# Side-chain swaps in a nanobody against RutC

The target was the 3-aminoacrylate deaminase RutC from Escherichia coli O157:H7.

Target sequence: MPKSVIIPAGSSAPLAPFVPGTLADGVVYVSGTLAFDQHNNVLFADDPKAQTRHVLETIRKVIETAGGTMADVTFNSIFITDWKNYAAINETYAEFFPGDKPARFCIQCGLVKPDALVEIATIAHIAK

Starting nanobody, numbered sequentially along the chain: EVQLVESGGGVVQPGGSLRLSCAASGFTISDYITYWYRQAAGIERELIARIFTDGSTDYVDSVKGRFTISRDNSENTMYLQMNSLRAEDTGLYYCAKLRYRGRVITGHIWGQGTLVTVSS

Predicted structure:
């Protein structure tokens, strides 16, 4: 029942009322993540591969802070701004999930920053 | 103060065995998930085993069947029995628990590590 909040050391202040992640009943919820610098400016504005890498490295840090690994990921929600970037995003994404793949969806939509190309929200299970 | 102290590392030939210990103080070991990590030269620390509060265990594939994590709650100590050791198992072995500030998890509390060297 009790929820824990996950805030990796060195996390920047959030743009809005959220935390990097939560842990309850062995389930980690990682907030929707963009490729931000420490001031919430979008990095790598024209580079969907670099943004995807930064996003997934940030997600991995949240999961690892909670005692998990990327192998514990069960679900990814993927939001992209343009289908022309789909292949590039998937190429980088695959590097983070080399074994059994998590479930996921991927949709095109607007994001909260004009230079953001990709956002990912993640669920991981680290205990039964 | 919360502390974890590893011991039992040493030099062993391939195929040999070692038992590592992690003595905990400042908390009750059975109340928390506790972990074994290892770090080979040039590689980041990697999780290898965890023991959950209910006593169930979990291992990465590379050690499954060879390593056994356990704990003795009366001694407040966690163990890692390592059998069939390989050269690839060489590294510093750390025990860990999550660092809490109230209900906030910020990282791990680590021991200082114990060195395991597997050499022919």
């Amino acid at each position: 029942m009790p929820k824990s909040v996950i805030i990796p050391a060195g996390s920047s202040a959030p743009l809005a009322p959220f935390v990097p992640g939560t842990l309850a009943d062995g389930v980690v919820y990682v907030s929707g993540t963009l490729a931000f610098d420490q001031h919430n400016n979008v990095l790598f504005a024209d580079d969907p591969k670099a943004q995807t890498r930064h996003v997934l490295e940030t997600i991995r840090k949240v999961i690892e802070t909670a005692g998990g690994t990327m192998a514990d990921v069960t679900f990814n929600s993927i939001f992209i701004t343009d289908w022309k970037n789909y292949a590039a995003i998937n190429e980088t994404y695959a590097e983070f999930f080399p074994g059994d793949k998590p479930a996921r969806f991927c949709i095109q939509c607007g994001l909260v920053k004009p230079d953001a190309l990709v956002e990912i929200a993640t669920i991981a299970h680290i205990a039964k | 103060e919360v502390q974890l102290v590893e011991s039992g590392g040493g030099v062993v030939q391939p195929g040999g065995s070692l038992r590592l210990s992690c003595a905990a103080s400042g908390f009750t070991i059975s109340d928390y998930i506790t972990y074994w990590y290892r770090q080979a030269a040039g590689i980041e620390r990697e999780l290898i085993a965890r023991i959950f509060t209910d006593g169930s265990t979990d291992y990465v594939d590379s050690v499954k069947g060879r390593f056994t994590i356990s704990r003795d709650n009366s001694e407040n100590t966690m163990y890692l029995q390592m059998n069939s050791l390989r050269a690839e198992d060489t590294g510093l072995y750390y025990c860990a628990k999550l660092r809490y500030r109230g209900r906030v998890i910020t990282g791990h509390i680590w021991g200082q590590g114990t060195l395991v060297t597997v050499s022919s």

All structures and binding effects here were computed rather than measured, and would need confirming by experiment.

## Side chains facing the target

The first mutant, F52D with I105Q, was assessed for binding and was predicted to bind less strongly than the incumbent, at this point the starting design. In the binder, Phe52 of CDR2 had rested against target Ile126 and Ala127. Ile105 of CDR3 had lain against target Ser4 and Thr65, while its backbone hydrogen-bonded to that of target Val5 and Ile7, like one strand pairing with another. The mutant could not be placed on the target with confidence. Making two hydrophobic contacts polar probably cost packing, though the swaps could not be judged separately.

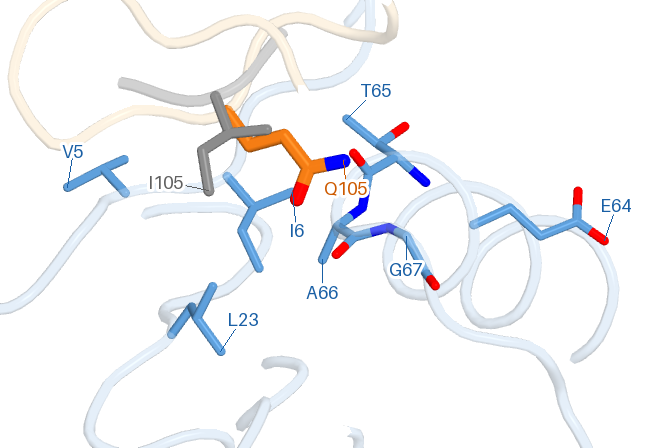
I105Q, overlaid on the earlier pose near target Val5, Ile6 and Thr65, with the old side chain in gray, the new one in orange and target residues in blue. Dashes in these pictures mark polar contacts in a single prediction; the text follows the consensus of the predictions, so the two can differ.

With Y35F, R50L and V104N together, the predicted interaction suffered. Binder Arg50 had formed a salt bridge with target Asp72 and a hydrogen bond to the backbone of target Gly67, and a leucine side chain can make neither. Binder Tyr35 had leaned on the same glycine, and binder Val104 had covered target Val5 and Ile7. No reliable binding mode emerged, and any of the three swaps could have contributed.

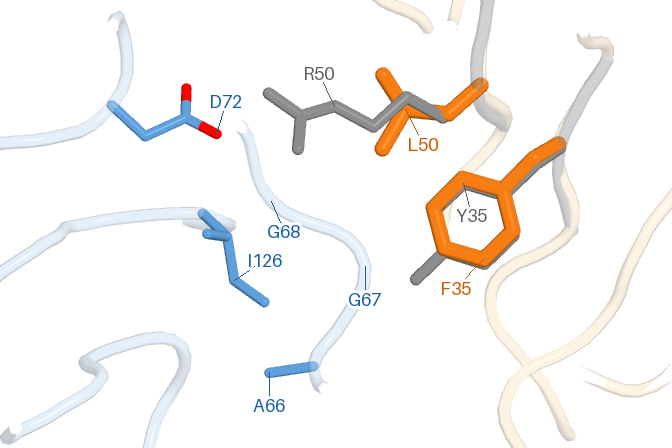
R50L and Y35F, overlaid on the earlier pose near target Ala66, Gly67 and Asp72.

Next evaluated was R50M with R103D and H108W, which was modelled as binding more weakly than the incumbent. Methionine kept much of the length of binder Arg50 but none of its charge. In CDR3, Arg103 had touched target Pro2 and shared a backbone hydrogen bond with target Val5, while His108 had sat against target Thr65. This mutant also lacked a convincing pose. Losing the salt bridge was a plausible cause, but so were the charge reversal and the bulkier ring.

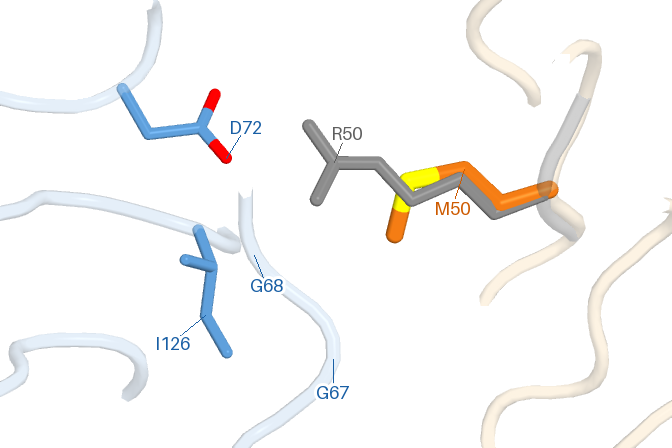
R50M, overlaid on the earlier pose near target Gly67, Gly68 and Asp72.

For Y35Q alone, the computed call was worse. The binder's Tyr35, in CDR1, had packed against target Gly67, and with glutamine there the complex was no longer well defined. Glycine leaves its backbone exposed, and a flat aromatic ring probably covered that surface better than a flexible amide could.

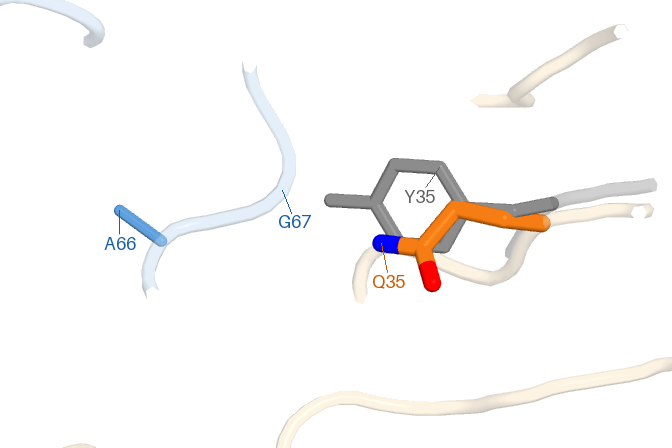
Y35Q beside target Ala66 and Gly67.

## The rim near the target's two termini

Swapping in D31E and Y100W left the nanobody with about the same predicted binding as the incumbent. Binder position 31 made no lasting contact as either acid. Binder Tyr100 had only grazed target Ser4, and tryptophan packed properly against it, but binder Ile105 lost its own contact with that serine. One contact seemed to have been traded for another, and neither swap was kept.

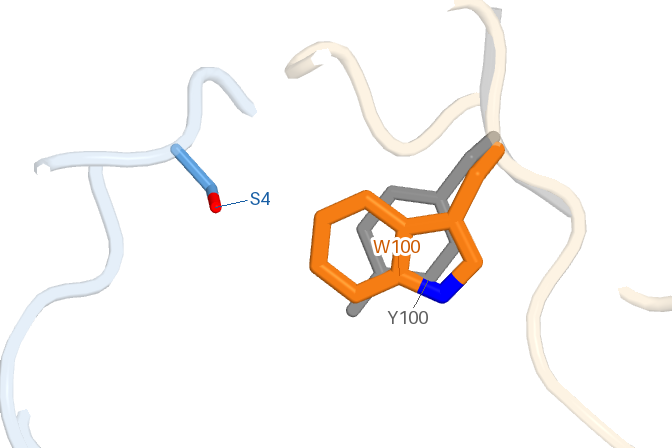
Y100W beside target Ser4.

Once D54N was in the sequence, predicted affinity was higher, and this mutant became the incumbent. Asp54, in the binder's CDR2, had had no steady partner, whereas Asn54 just brushed Lys128, the target's C-terminal residue. So light a touch hardly explained the gain. Removing a negative charge at the rim may have helped, although a nearby lysine would ordinarily suit aspartate.

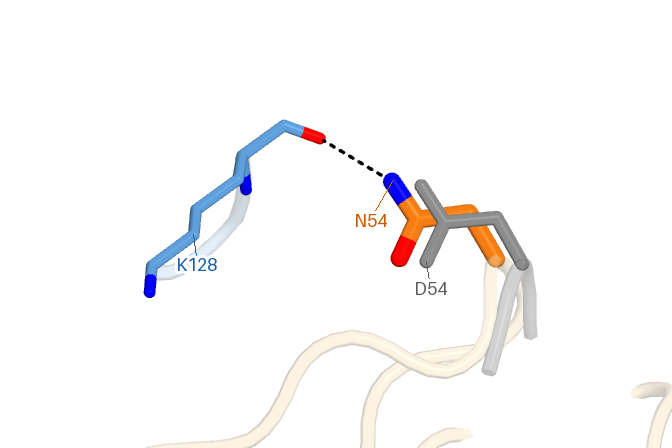
D54N beside target Lys128.

## Along the target's N-terminal strand and the neighbouring helix

R50K, I105F and G107Q were assessed together on the D54N background, and the mutant was predicted to bind far less strongly. No trustworthy pose was found. Lysine retained the charge of binder Arg50 but lacked the broad guanidinium group suited to engaging target Asp72 and Gly67 at once. In CDR3, phenylalanine added bulk where Ile105 had met target Ser4 and Thr65, and glutamine added a side chain where Gly107 had skimmed that threonine. Either crowding or lost hydrogen bonding could have been responsible.

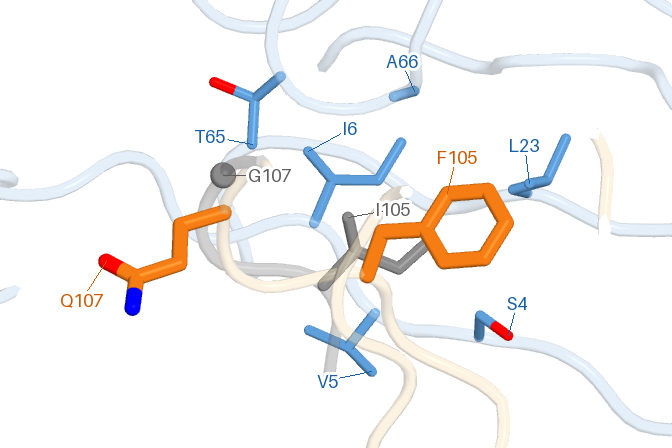
I105F and G107Q, overlaid on the earlier pose near target Ser4, Val5, Leu23 and Thr65.

Under L98F, Y100T and H108M, the modelled interaction suffered. Binder Phe98 kept the leucine's contact with target Ala66 and also reached target Leu23. Binder Met108 lay on target Ala66 and Gly67 instead of Thr65, and binder Thr100 lost the tyrosine's faint contact with target Ser4.

The whole nanobody also shifted. Its Tyr37 now packed against target Gly67 and hydrogen-bonded to that backbone, but its Tyr35 left the glycine, and its Arg50 lost both the hydrogen bond and the salt bridge. The new contacts apparently did not repay those losses. Arg50 had been disengaged without itself being swapped.

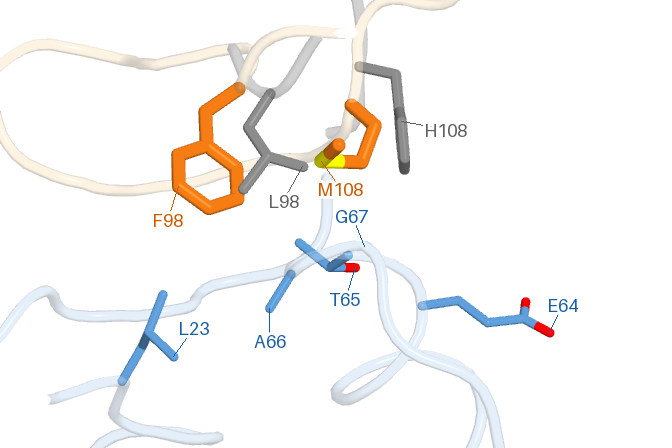
L98F and H108M among target Leu23, Thr65, Ala66 and Gly67.

Evaluated on its own, V104T was predicted to bind about as strongly as the incumbent, which stayed in place. Binder Val104 had contacted only target Ile7 in that model. Threonine touched both target Val5 and Ile7, while binder Arg103 came away from target Pro2. Threonine has nearly the same branched shape as valine and is similarly comfortable in a strand, which probably explained the tolerance.

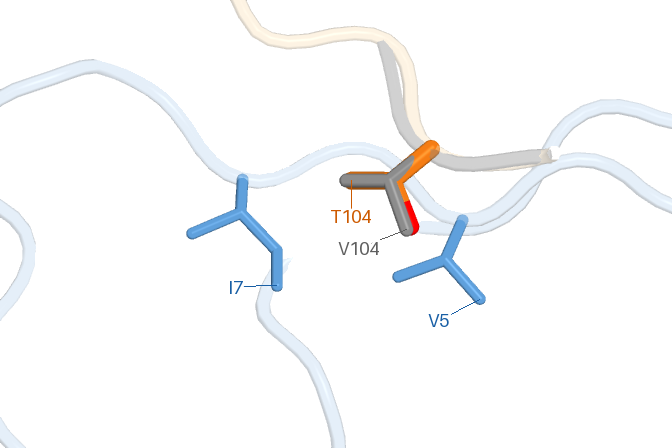
V104T beside target Val5 and Ile7.

For F52I with I105T, the computed call was far worse. Binder Phe52 had been resting on target Ala127, and binder Ile105 on target Ser4 and Thr65, but the mutant had no dependable placement. Threonine preserved the branching at position 105 and could in principle make the same backbone hydrogen bonds, yet it offered less hydrophobic surface. That loss, the missing ring at position 52, or both may have mattered.

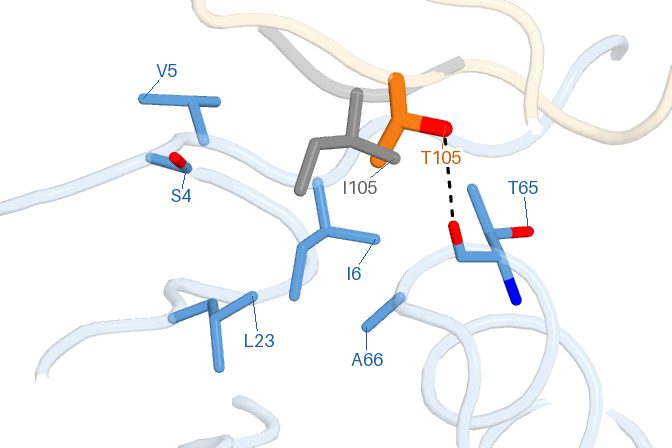
I105T among target Ser4, Val5, Ile6 and Thr65.

Swapping in R50S and Y100H produced a far weaker predicted binder, with no clear docking position. Serine was uncharged and too short to replace binder Arg50 against target Asp72 and Gly67. Since binder Tyr100 had made only glancing contact with target Ser4, the arginine was the likelier cause, though this pair did not isolate it.

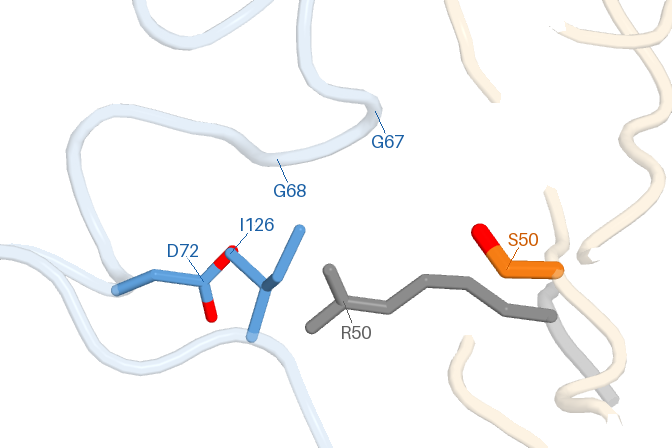
R50S near target Gly67, Gly68 and Asp72.

## CDR1 and the interface margin

Once T28I was introduced, expected affinity was essentially unchanged. Neither threonine nor isoleucine at this binder position held a contact with the target, so the added hydrophobic surface presumably had nothing to bury itself against. The incumbent still carried only D54N.

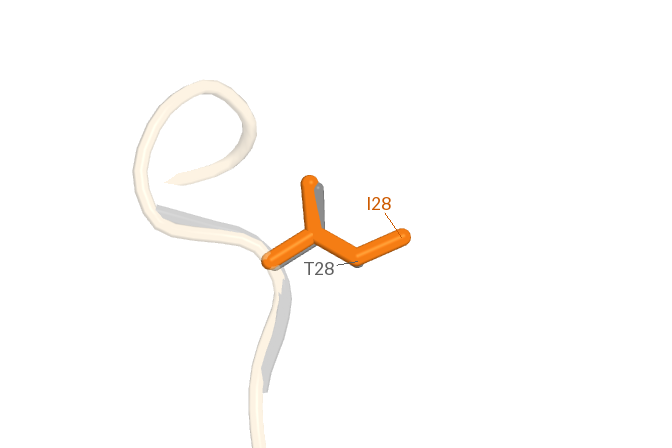
T28I, with no target residue close enough to be drawn.

The mutant carrying Y32N and I33P was assessed next and was predicted to bind far more strongly, so both swaps joined D54N in the incumbent. Neither binder position touched the target steadily before or after, and direct contacts did not explain the result. Proline restricts the backbone and might have settled CDR1 or its neighbours into a more suitable shape. That remained conjecture, and the asparagine could equally have contributed.

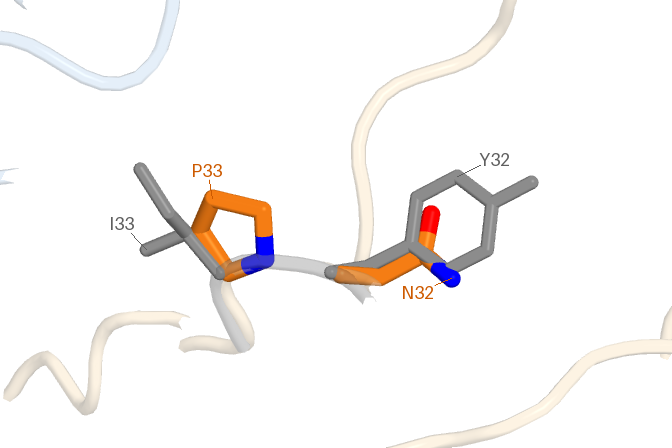
I33P and Y32N, with no target residue within drawing distance.

## Around target Asp72 and back to the strand

With R50F alone, the predicted interaction suffered greatly. Phenylalanine could supply neither the salt bridge to target Asp72 nor the hydrogen bond to target Gly67, and the nanobody no longer docked convincingly. This swap isolated binder position 50, and it agreed with the earlier mutants containing leucine, methionine, lysine or serine there. The simplest reading was that the site favored arginine's combination of charge, reach and hydrogen-bond geometry.

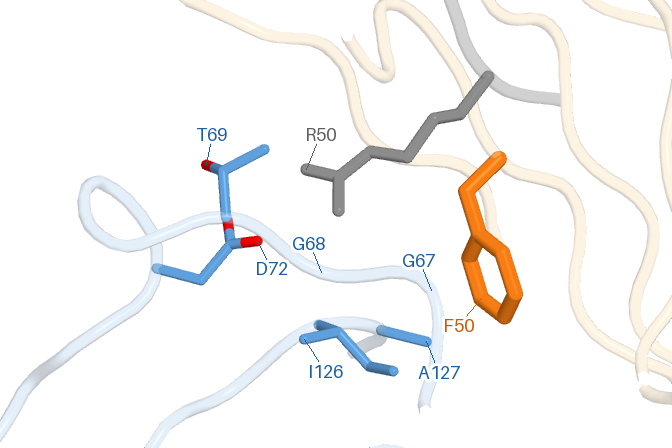
R50F among target Gly67, Thr69, Asp72 and Ile126.

Evaluated together, D58N, Y100F and V104T gave stronger predicted binding than the incumbent, and all three were kept. Binder Asp58 had sat close to the like charge of target Asp72, and asparagine removed that pairing without making a steady contact of its own. Binder Phe100 grazed target Ser4 as tyrosine had, and binder Thr104 covered target Val5 and Ile7 as valine had in this incumbent. Relief of repulsion was an attractive explanation, especially as V104T had been neutral earlier, but D58N was never tested alone.

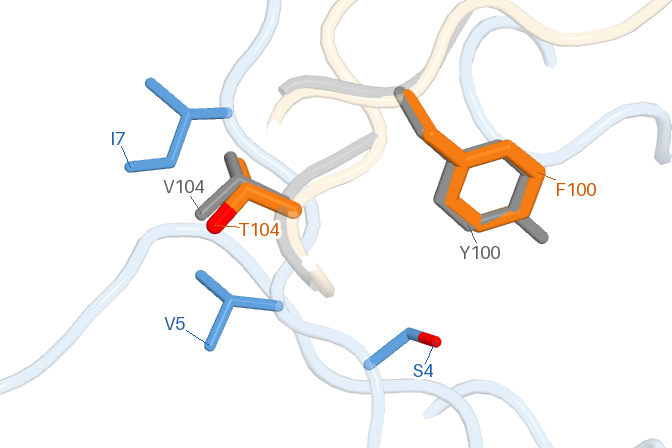
V104T and Y100F beside target Ser4, Val5 and Ile7.

## The interface as a whole

The best design carried Y32N, I33P, D54N, D58N, Y100F and V104T. It was predicted to bind far better than the start, and its interface was modelled with moderate confidence.

Final sequence: EVQLVESGGGVVQPGGSLRLSCAASGFTISDNPTYWYRQAAGIERELIARIFTNGSTNYVDSVKGRFTISRDNSENTMYLQMNSLRAEDTGLYYCAKLRFRGRTITGHIWGQGTLVTVSS

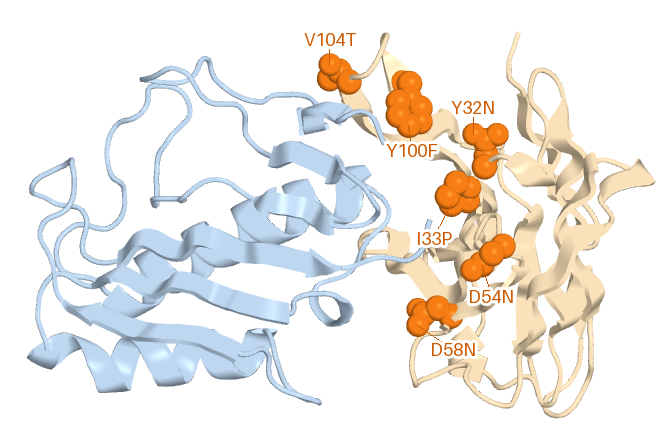
The whole final complex, with the target in pale blue, the binder in pale orange and side chains that differ from the start as orange spheres.

Most starting contacts survived. In addition, binder Thr53 now packed against target Lys128 and hydrogen-bonded to its backbone, binder Phe52 lay on target Ala127 and Lys128, and binder Arg103 hydrogen-bonded to the backbone of target Lys3. These changes could not be assigned to any one swap.

The predictions favored a binder whose CDR3 backbone, at positions 103 and 105, paired with target Val5 and Ile7, with a small branched valine or threonine at 104 and isoleucine at 105. They favored arginine at binder position 50 to engage target Asp72 and Gly67, and tyrosine at 35 to cover that glycine. Around these, the binder retained Leu47 on target Thr69, Leu98 on target Ala66, His108 on target Thr65 and Phe52 at the target's C-terminus. The case for binder Phe52, Leu98, Ile105 and His108 rested on combined swaps, and Leu47 was never varied.

The changes to avoid, on these predictions, were replacing binder Arg50, making the main packing residues polar, and repacking CDR3 in a way that pulled the arginine off its partners. The favored designs kept that core and differed around it, with neutral amides in place of the aspartates at binder positions 54 and 58, and the Asn32 and Pro33 pair in CDR1.